Scientist: The target is the maintenance system killer protein: MQRTAYHINEVLKLLDKAKDDGATVNMKAWTQDGQTIDYTGWLVRGGSWRGGFHRLVNPANGEVRTVPDIFIFNFLGKPVYL

The starting design is an antibody Fv: VH: QVQLQESGPGLVKPSETLSLTCTVSGGSISNSLIIWGWIRQPPGKGLEWIGSIRSDGKTFYNPSLKSRVTISVDTSKNQFSLKMNSMTAADTAVYYCARLGFLSDLVRGGPEELVYDYWGQGTLVTVSS VL: QSALTQPPSVSGAPGQRVAISCTGSSANIADDKPVHWYQQLPRTAPKLLIYGNKPASSGVPDRFSGSQSGTSASLVITGLQPEDEADYFCQSDDDDLDAEVFGTGTKVTVL

The two are predicted to dock like this:
Amino acid sequence: MQRTAYHINEVLKLLDKAKDDGATVNMKAWTQDGQTIDYTGWLVRGGSWRGGFHRLVNPANGEVRTVPDIFIFNFLGKPVYL
Amino acid sequence: QVQLQESGPGLVKPSETLSLTCTVSGGSISNSLIIWGWIRQPPGKGLEWIGSIRSDGKTFYNPSLKSRVTISVDTSKNQFSLKMNSMTAADTAVYYCARLGFLSDLVRGGPEELVYDYWGQGTLVTVSS
Amino acid sequence: QSALTQPPSVSGAPGQRVAISCTGSSANIADDKPVHWYQQLPRTAPKLLIYGNKPASSGVPDRFSGSQSGTSASLVITGLQPEDEADYFCQSDDDDLDAEVFGTGTKVTVL
Repeated sequence: MQRTAYHINEVLKLLDKAKDDGATVNMKAWTQDGQTIDYTGWLVRGGSWRGGFHRLVNPANGEVRTVPDIFIFNFLGKPVYL
Repeated sequence: QVQLQESGPGLVKPSETLSLTCTVSGGSISNSLIIWGWIRQPPGKGLEWIGSIRSDGKTFYNPSLKSRVTISVDTSKNQFSLKMNSMTAADTAVYYCARLGFLSDLVRGGPEELVYDYWGQGTLVTVSS
Repeated sequence: QSALTQPPSVSGAPGQRVAISCTGSSANIADDKPVHWYQQLPRTAPKLLIYGNKPASSGVPDRFSGSQSGTSASLVITGLQPEDEADYFCQSDDDDLDAEVFGTGTKVTVL
């Protein structure tokens, strides 16, 4: 049975696992102004202690981004639903 | 254009409770990506984060002040508020409200970061008998 | 609660370079924890100047730049101008305390 989508709560659990394992992610998210960024190959630094955000690091150049969890719209090539 | 304005008494007696309100205009306080903060600055000194609140009511407090601070939000009035109990002379400071939000600027290609991008003008609160 | 450590003051003549250090710990300054800088002109509220190592807006003069390495960050002003006389604060989150922390502040004096 092939997966068609991920619920955001499942995505967040998998992000926490990726952080613990030192694994890279496969995901896309919106920016606040409506652009999209492909974070595939980035590392997870962890969630914000405030909740609702994850910090990602591009291992190729050290770029850091704080990504709102609700802006993640694609995970492992599938849509994300809330 | 978002604007923040502090209001409340400028003078508080020792042991009493400070109550301040921040009124937000030019934008909605209900945005779940925005966190609203209180920061103070004693005269001639640096900035100290007191605490902050998100529109869903989740609060975050400076651990050193947590026992006597309460922050609340009133989305119907587009306001958030600070109460600080047991005021002493050491609490004399300028109190700022400020907006912690994501600053995204495609012209500079900058990343999304949580920053204090809007501040109120500040209100001096003096604790004196 | 810890504050990020900054020198109390730095000074320079117009046109000179000044640098403001901001020293913390691995809990609050690291290569993947951006440090932000605020400028506070006399009798005004602080204003965001640098977020991470980038200017906050196109209105921030090119002479301001930020960098960080290890547990330290730096704000550099090249070509110092009289209007740069202000207090400067670094800011980060502290992941051990679950708290926002500001630097102790640096007064820049233009001679």

How does it sit?

Colleague: Nothing here is measured in a lab: the structures are computed, and each effect reflects how a prediction model rates the interface. H: and L: mark the binder's heavy and light chains, each numbered sequentially, and target residues have no prefix.

The target's Trp49 and Arg50 loop lies against H:Phe60, L:Asp93 and L:Glu100, with both acids forming salt bridges to Arg50. L:Asp32 pairs with Arg45. H:Phe102 rests on the strand residues Thr66 and Pro68, H:Leu114 on Phe53, and H:Leu33 on the helical Ile70 and Phe71.

Scientist: What does H:L100K do?

Colleague: It is a predicted loss. This CDR-H3 leucine grazes Arg50, and lysine puts a positive charge beside that arginine. Repulsion probably outweighs a new backbone hydrogen bond from H:Gly110 to Arg65.

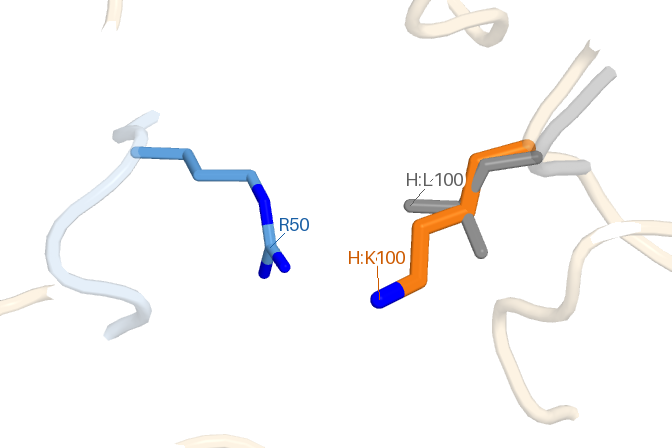
H:L100K beside Arg50, with the old side chain gray, the new one orange and the target blue. In every panel, a dashed line is a polar contact in that particular model; the text goes by what most predictions agree on, which may be fewer bonds.

Scientist: And H:L106A+L:A99W?

Colleague: That design is less likely to bind, by the model. H:106 in CDR-H3 has no lasting contact either way, and tryptophan in CDR-L3 only brushes Trp49, as alanine does. H:Gly110 gains a bond to Arg65 and L:Asp93 a salt bridge to Arg55, so the contacts don't explain the loss.

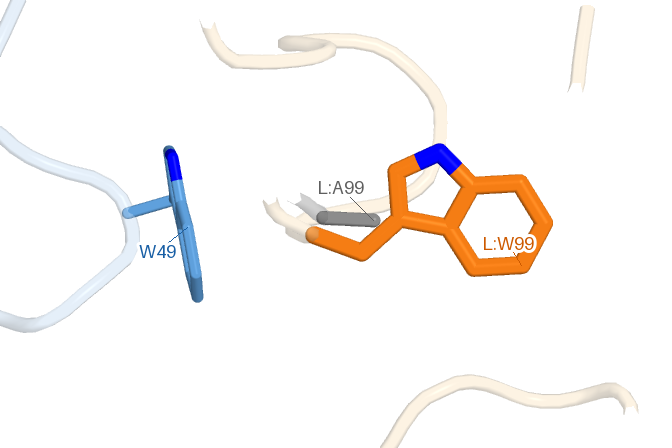
L:A99W beside Trp49.

Scientist: What about H:R108P?

Colleague: The prediction hardly moves, so the baseline stays. This CDR-H3 arginine has no steady partner, and proline just grazes Asp33. New packing of H:Glu112 against Pro68 brings no evident benefit.

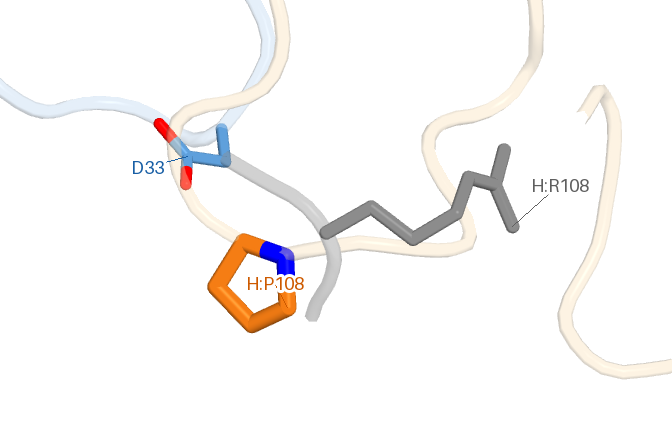
H:R108P near Asp33, with the old binder laid onto the new pose.

Scientist: How does H:S104Y fare?

Colleague: The model makes it a loss. Serine, in CDR-H3, skims Gln32, whereas tyrosine lies against it. The added contact doesn't help, perhaps because the ring is too bulky for this part of the loop.

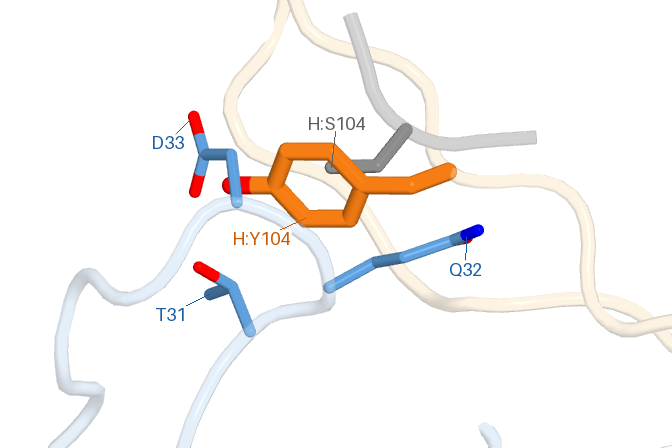
H:S104Y with Thr31, Gln32 and Asp33.

Scientist: And H:F102H+L:D32W?

Colleague: Binding is predicted to be less likely. In CDR-H3, histidine leaves Thr66 and Pro68 for Phe53. In CDR-L1, tryptophan lies against Arg45 and Arg55 but cannot keep aspartate's salt bridge to Arg45. Either substitution could be responsible.

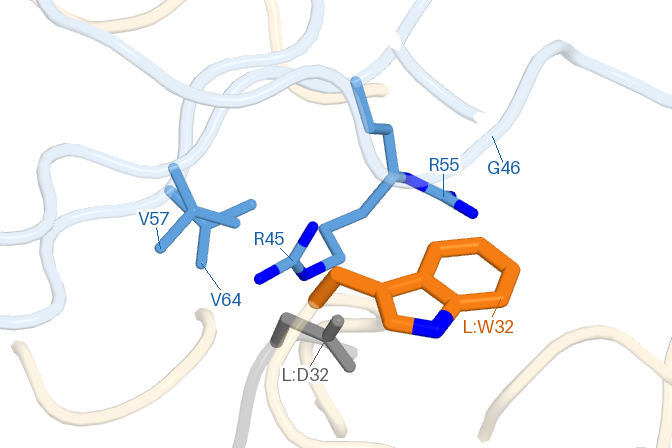
L:D32W with Arg45, Arg55, Val57 and Val64.

Scientist: What happens with H:L106Q?

Colleague: The prediction is about level. Neither leucine nor glutamine holds a steady contact in this pose, which may be why the change in polarity matters little.

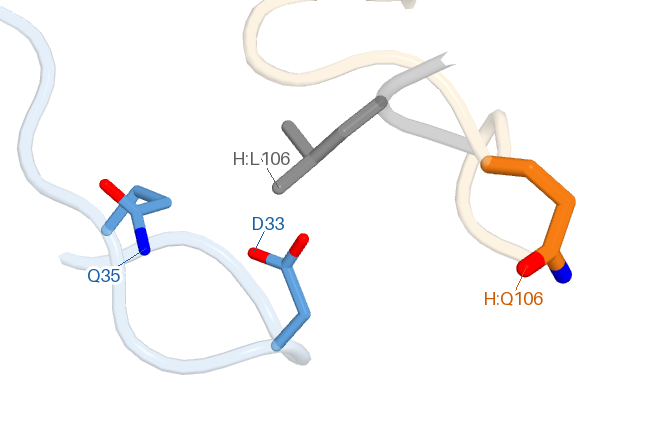
H:L106Q with Asp33 and Gln35.

Scientist: And L:A99P?

Colleague: That is a large predicted loss. Alanine only brushes Trp49, yet with proline the model cannot place the binder reliably, so there are no new contacts to read. Proline restricts the backbone and lacks an amide hydrogen, so it might distort CDR-L3 next to L:Glu100.

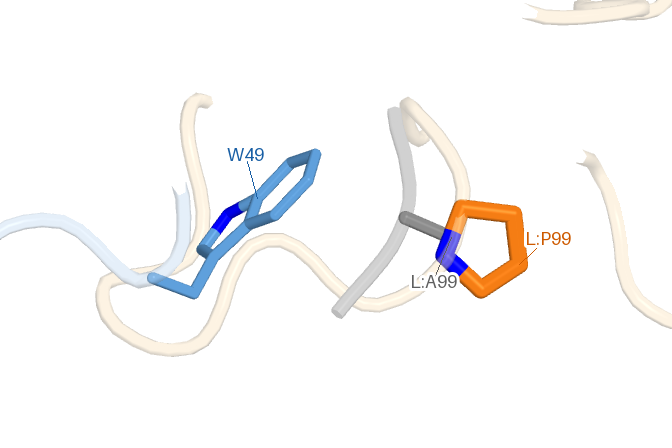
L:A99P beside Trp49, with the variant laid onto the earlier design's pose.

Scientist: What about H:F102W+H:L114Y?

Colleague: By the model, it is less likely to bind. Tryptophan keeps Thr66 and Pro68 and adds Gln32, while tyrosine meets Phe53 just as leucine does. Both CDR-H3 side chains grow, so crowding is possible, though the contacts show no clear cause.

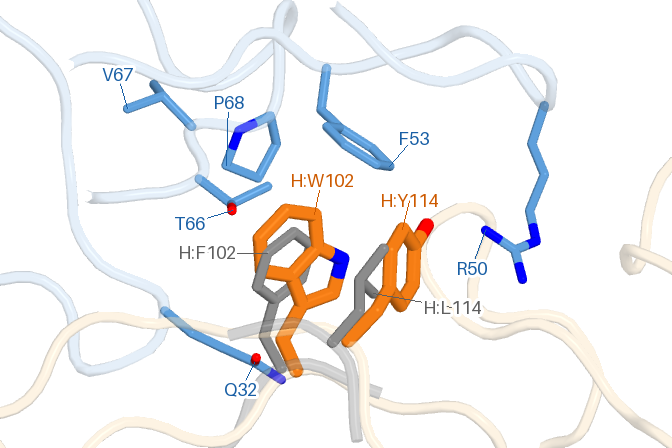
H:F102W+H:L114Y with Gln32, Phe53, Thr66 and Pro68.

Scientist: And H:F102T+L:D95W?

Colleague: This gives a predicted loss. Threonine trades the packing on Thr66 and Pro68 for a hydrogen bond to Gln32, and H:Glu112 stops packing against Gln32. In CDR-L3, where aspartate grazes Trp49, tryptophan spreads over Gly47, Ser48, Trp49 and Arg55. Lost nonpolar contact at H:102 may be the cost, but the pair doesn't isolate it.

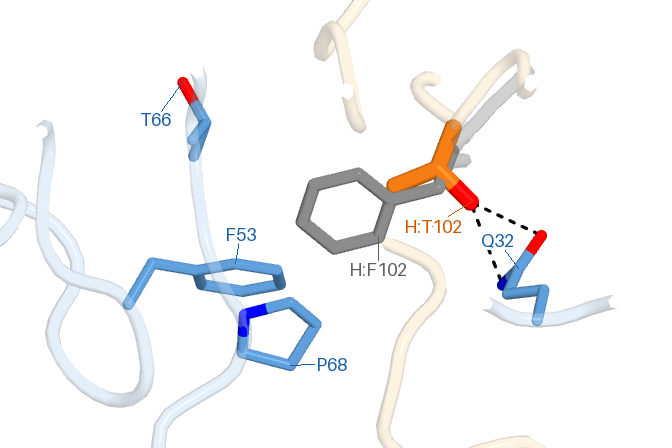
H:F102T with Gln32, Phe53, Thr66 and Pro68.

Scientist: How about H:K58S+H:E113Q?

Colleague: The model sees little difference. Serine in CDR-H2 drops lysine's faint contact with Arg50. In CDR-H3, glutamate skims Thr66, while glutamine hydrogen-bonds to the Val64 backbone. The effects may be small or may cancel.

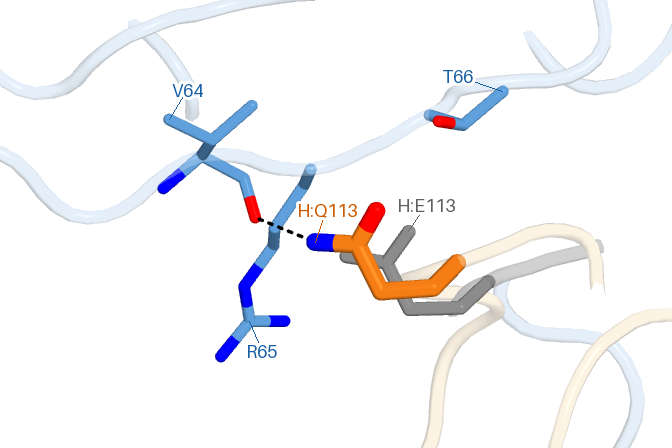
H:E113Q with Val64, Arg65 and Thr66.

Scientist: And H:S104P+L:K33I?

Colleague: Predicted binding is essentially unchanged. Proline grazes Gln32 much as serine does. Isoleucine removes a CDR-L1 positive charge near Arg55, and the L:Asp32 backbone gains a hydrogen bond to that arginine, but the pair yields no net benefit.

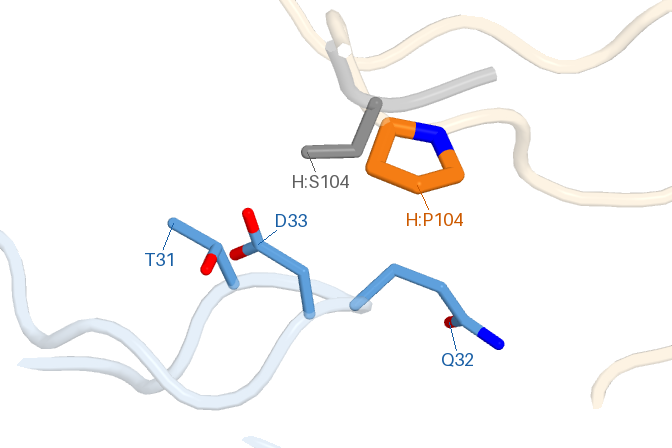
H:S104P with Thr31, Gln32 and Asp33.

Scientist: What does L:D95N do?

Colleague: It is neutral in the model. Both side chains only brush Trp49, although L:Asp93 gains a hydrogen bond to it. The charge at L:95 seems dispensable.

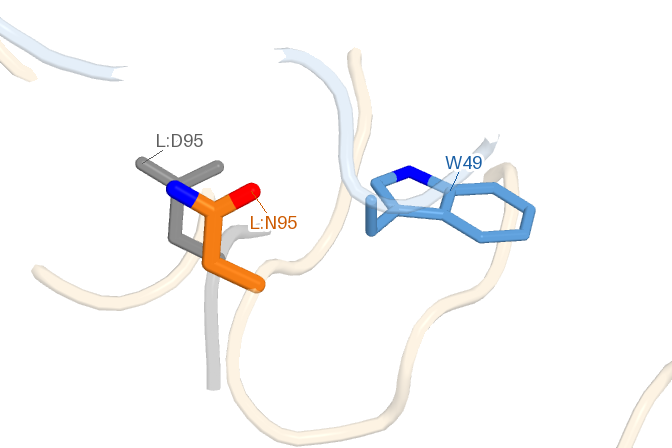
L:D95N beside Trp49.

Scientist: And L:D32T?

Colleague: A loss is predicted. Threonine still lies against Arg45 and also reaches Val57, but the salt bridge is gone. Tryptophan forfeits the same bridge, which suggests that this position needs its negative charge more than extra packing.

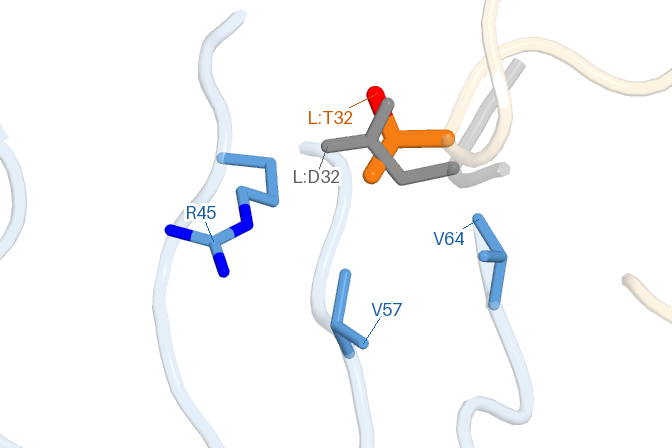
L:D32T with Arg45, Val57 and Val64.

Scientist: What about H:F102L?

Colleague: It is a predicted gain and replaces the starting design as the baseline. Leucine keeps Thr66 and Pro68 and adds Gln32, while the H:Gly110 backbone bonds to Arg65. That bond also appears in losing designs, and tryptophan reaches the same residues as leucine. The likely advantage is therefore fit: a smaller, flexible side chain that remains hydrophobic.

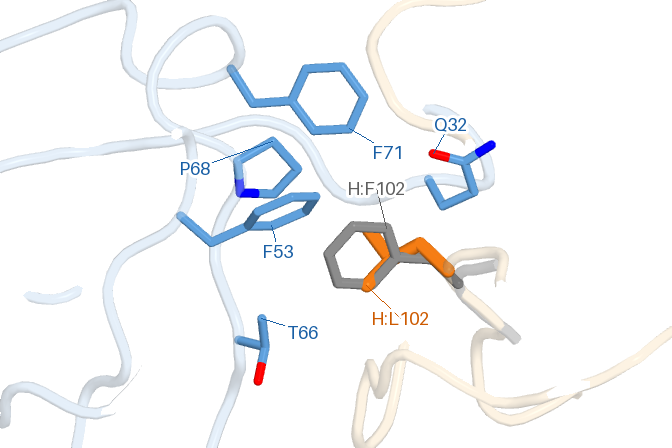
H:F102L with Gln32, Phe53, Thr66, Pro68 and Phe71.

Scientist: On that baseline, what does H:R54Y+H:F60Y do?

Colleague: It makes binding less likely, by the model. Both positions are in CDR-H2. H:Arg54 hydrogen-bonds to the backbones of Arg50 and Gly51, whereas tyrosine bonds to and packs against Arg50 alone. H:Tyr60 keeps Trp49 and bonds to its backbone, but loses phenylalanine's packing on Arg50. Either change could loosen the hold on this loop.

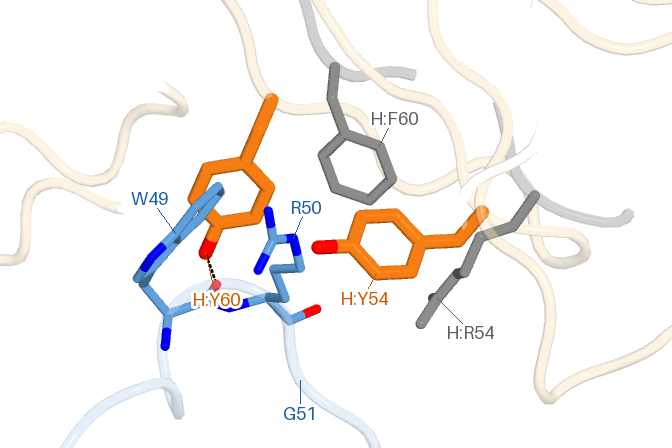
H:R54Y+H:F60Y with Trp49, Arg50 and Gly51.

Scientist: And H:R54K+L:D98I?

Colleague: The model finds this design more likely to bind, and it becomes the baseline. Lysine preserves the backbone bonds to Arg50 and Gly51. In CDR-L3, isoleucine takes aspartate's place against Trp49, plausibly a better match for that ring. H:Leu33 and H:Ile35 now reach Phe53 and H:Ser104 meets Asp33, while the framework's H:Trp49 loses the target's Trp49. Neither substitution can be credited separately.

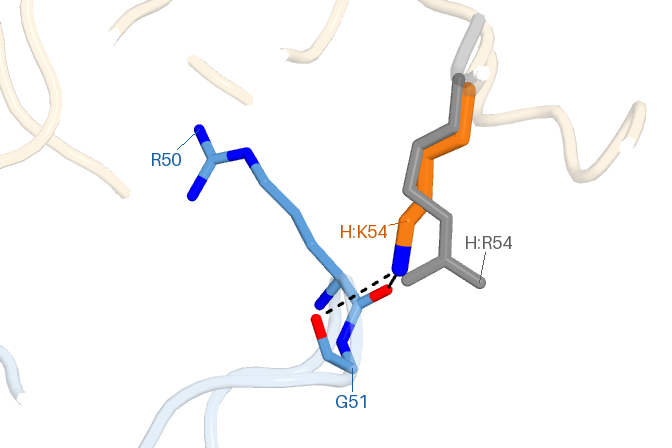
H:R54K with Arg50 and Gly51.

Scientist: How does H:S104D fare?

Colleague: It brings a large predicted loss. In this baseline, serine nestles against Gln32 and Asp33 and hydrogen-bonds to Asp33 and Arg65. Aspartate keeps no steady contact, and H:Leu106 loses both its backbone bond to Asp33 and its packing on Gln35 and Ile37. Repulsion from Asp33 probably pushes this stretch of CDR-H3 away.

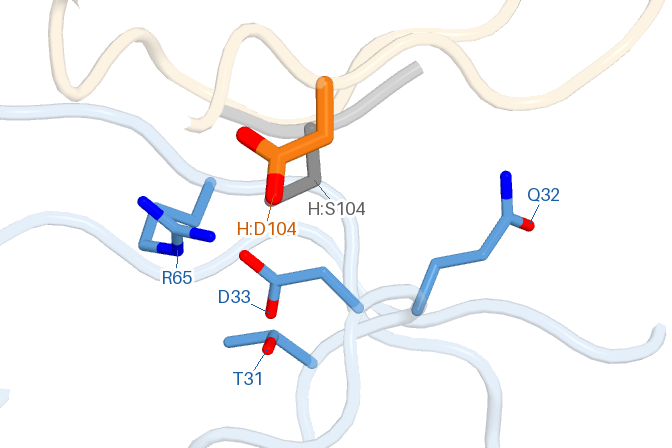
H:S104D with Thr31, Gln32, Asp33 and Arg65.

Scientist: Which design comes out best?

Colleague: The one carrying H:F102L+H:R54K+L:D98I, a large predicted gain over the start, with a confidently modelled interface. Its sequence is: VH: QVQLQESGPGLVKPSETLSLTCTVSGGSISNSLIIWGWIRQPPGKGLEWIGSIKSDGKTFYNPSLKSRVTISVDTSKNQFSLKMNSMTAADTAVYYCARLGLLSDLVRGGPEELVYDYWGQGTLVTVSS VL: QSALTQPPSVSGAPGQRVAISCTGSSANIADDKPVHWYQQLPRTAPKLLIYGNKPASSGVPDRFSGSQSGTSASLVITGLQPEDEADYFCQSDDDDLIAEVFGTGTKVTVL

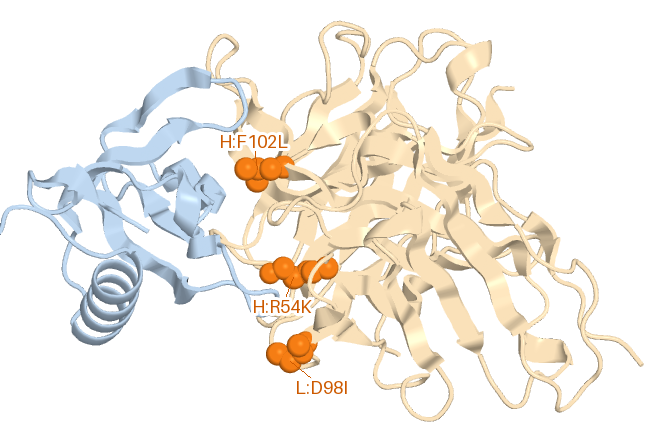
The whole complex, with the target pale blue, the binder pale orange and the H:F102L+H:R54K+L:D98I side chains as orange spheres.

Scientist: So what does this target want from a binder?

Colleague: The predictions favor moderately sized hydrophobic side chains over Phe53, Thr66 and Pro68, most clearly leucine at H:102, alongside H:Leu33, H:Ile35 and H:Leu114. Around the Trp49 loop they favor keeping H:Phe60 and, as a pair, lysine at H:54 to bond with the backbone and isoleucine at L:98 against the ring. The preferred design faces the target's arginines with acids: L:Asp32 at Arg45, L:Asp93 and L:Glu100 at Arg50, H:Glu113 at Arg55 and H:Glu112 at Arg65. A small, uncharged serine at H:104 suits Asp33.

They argue against a positive charge at H:100, aspartate or tyrosine at H:104, proline at L:99 and removing the acid at L:32. Every design that introduces tryptophan or tyrosine is a predicted loss, even when the ring touches more of the target.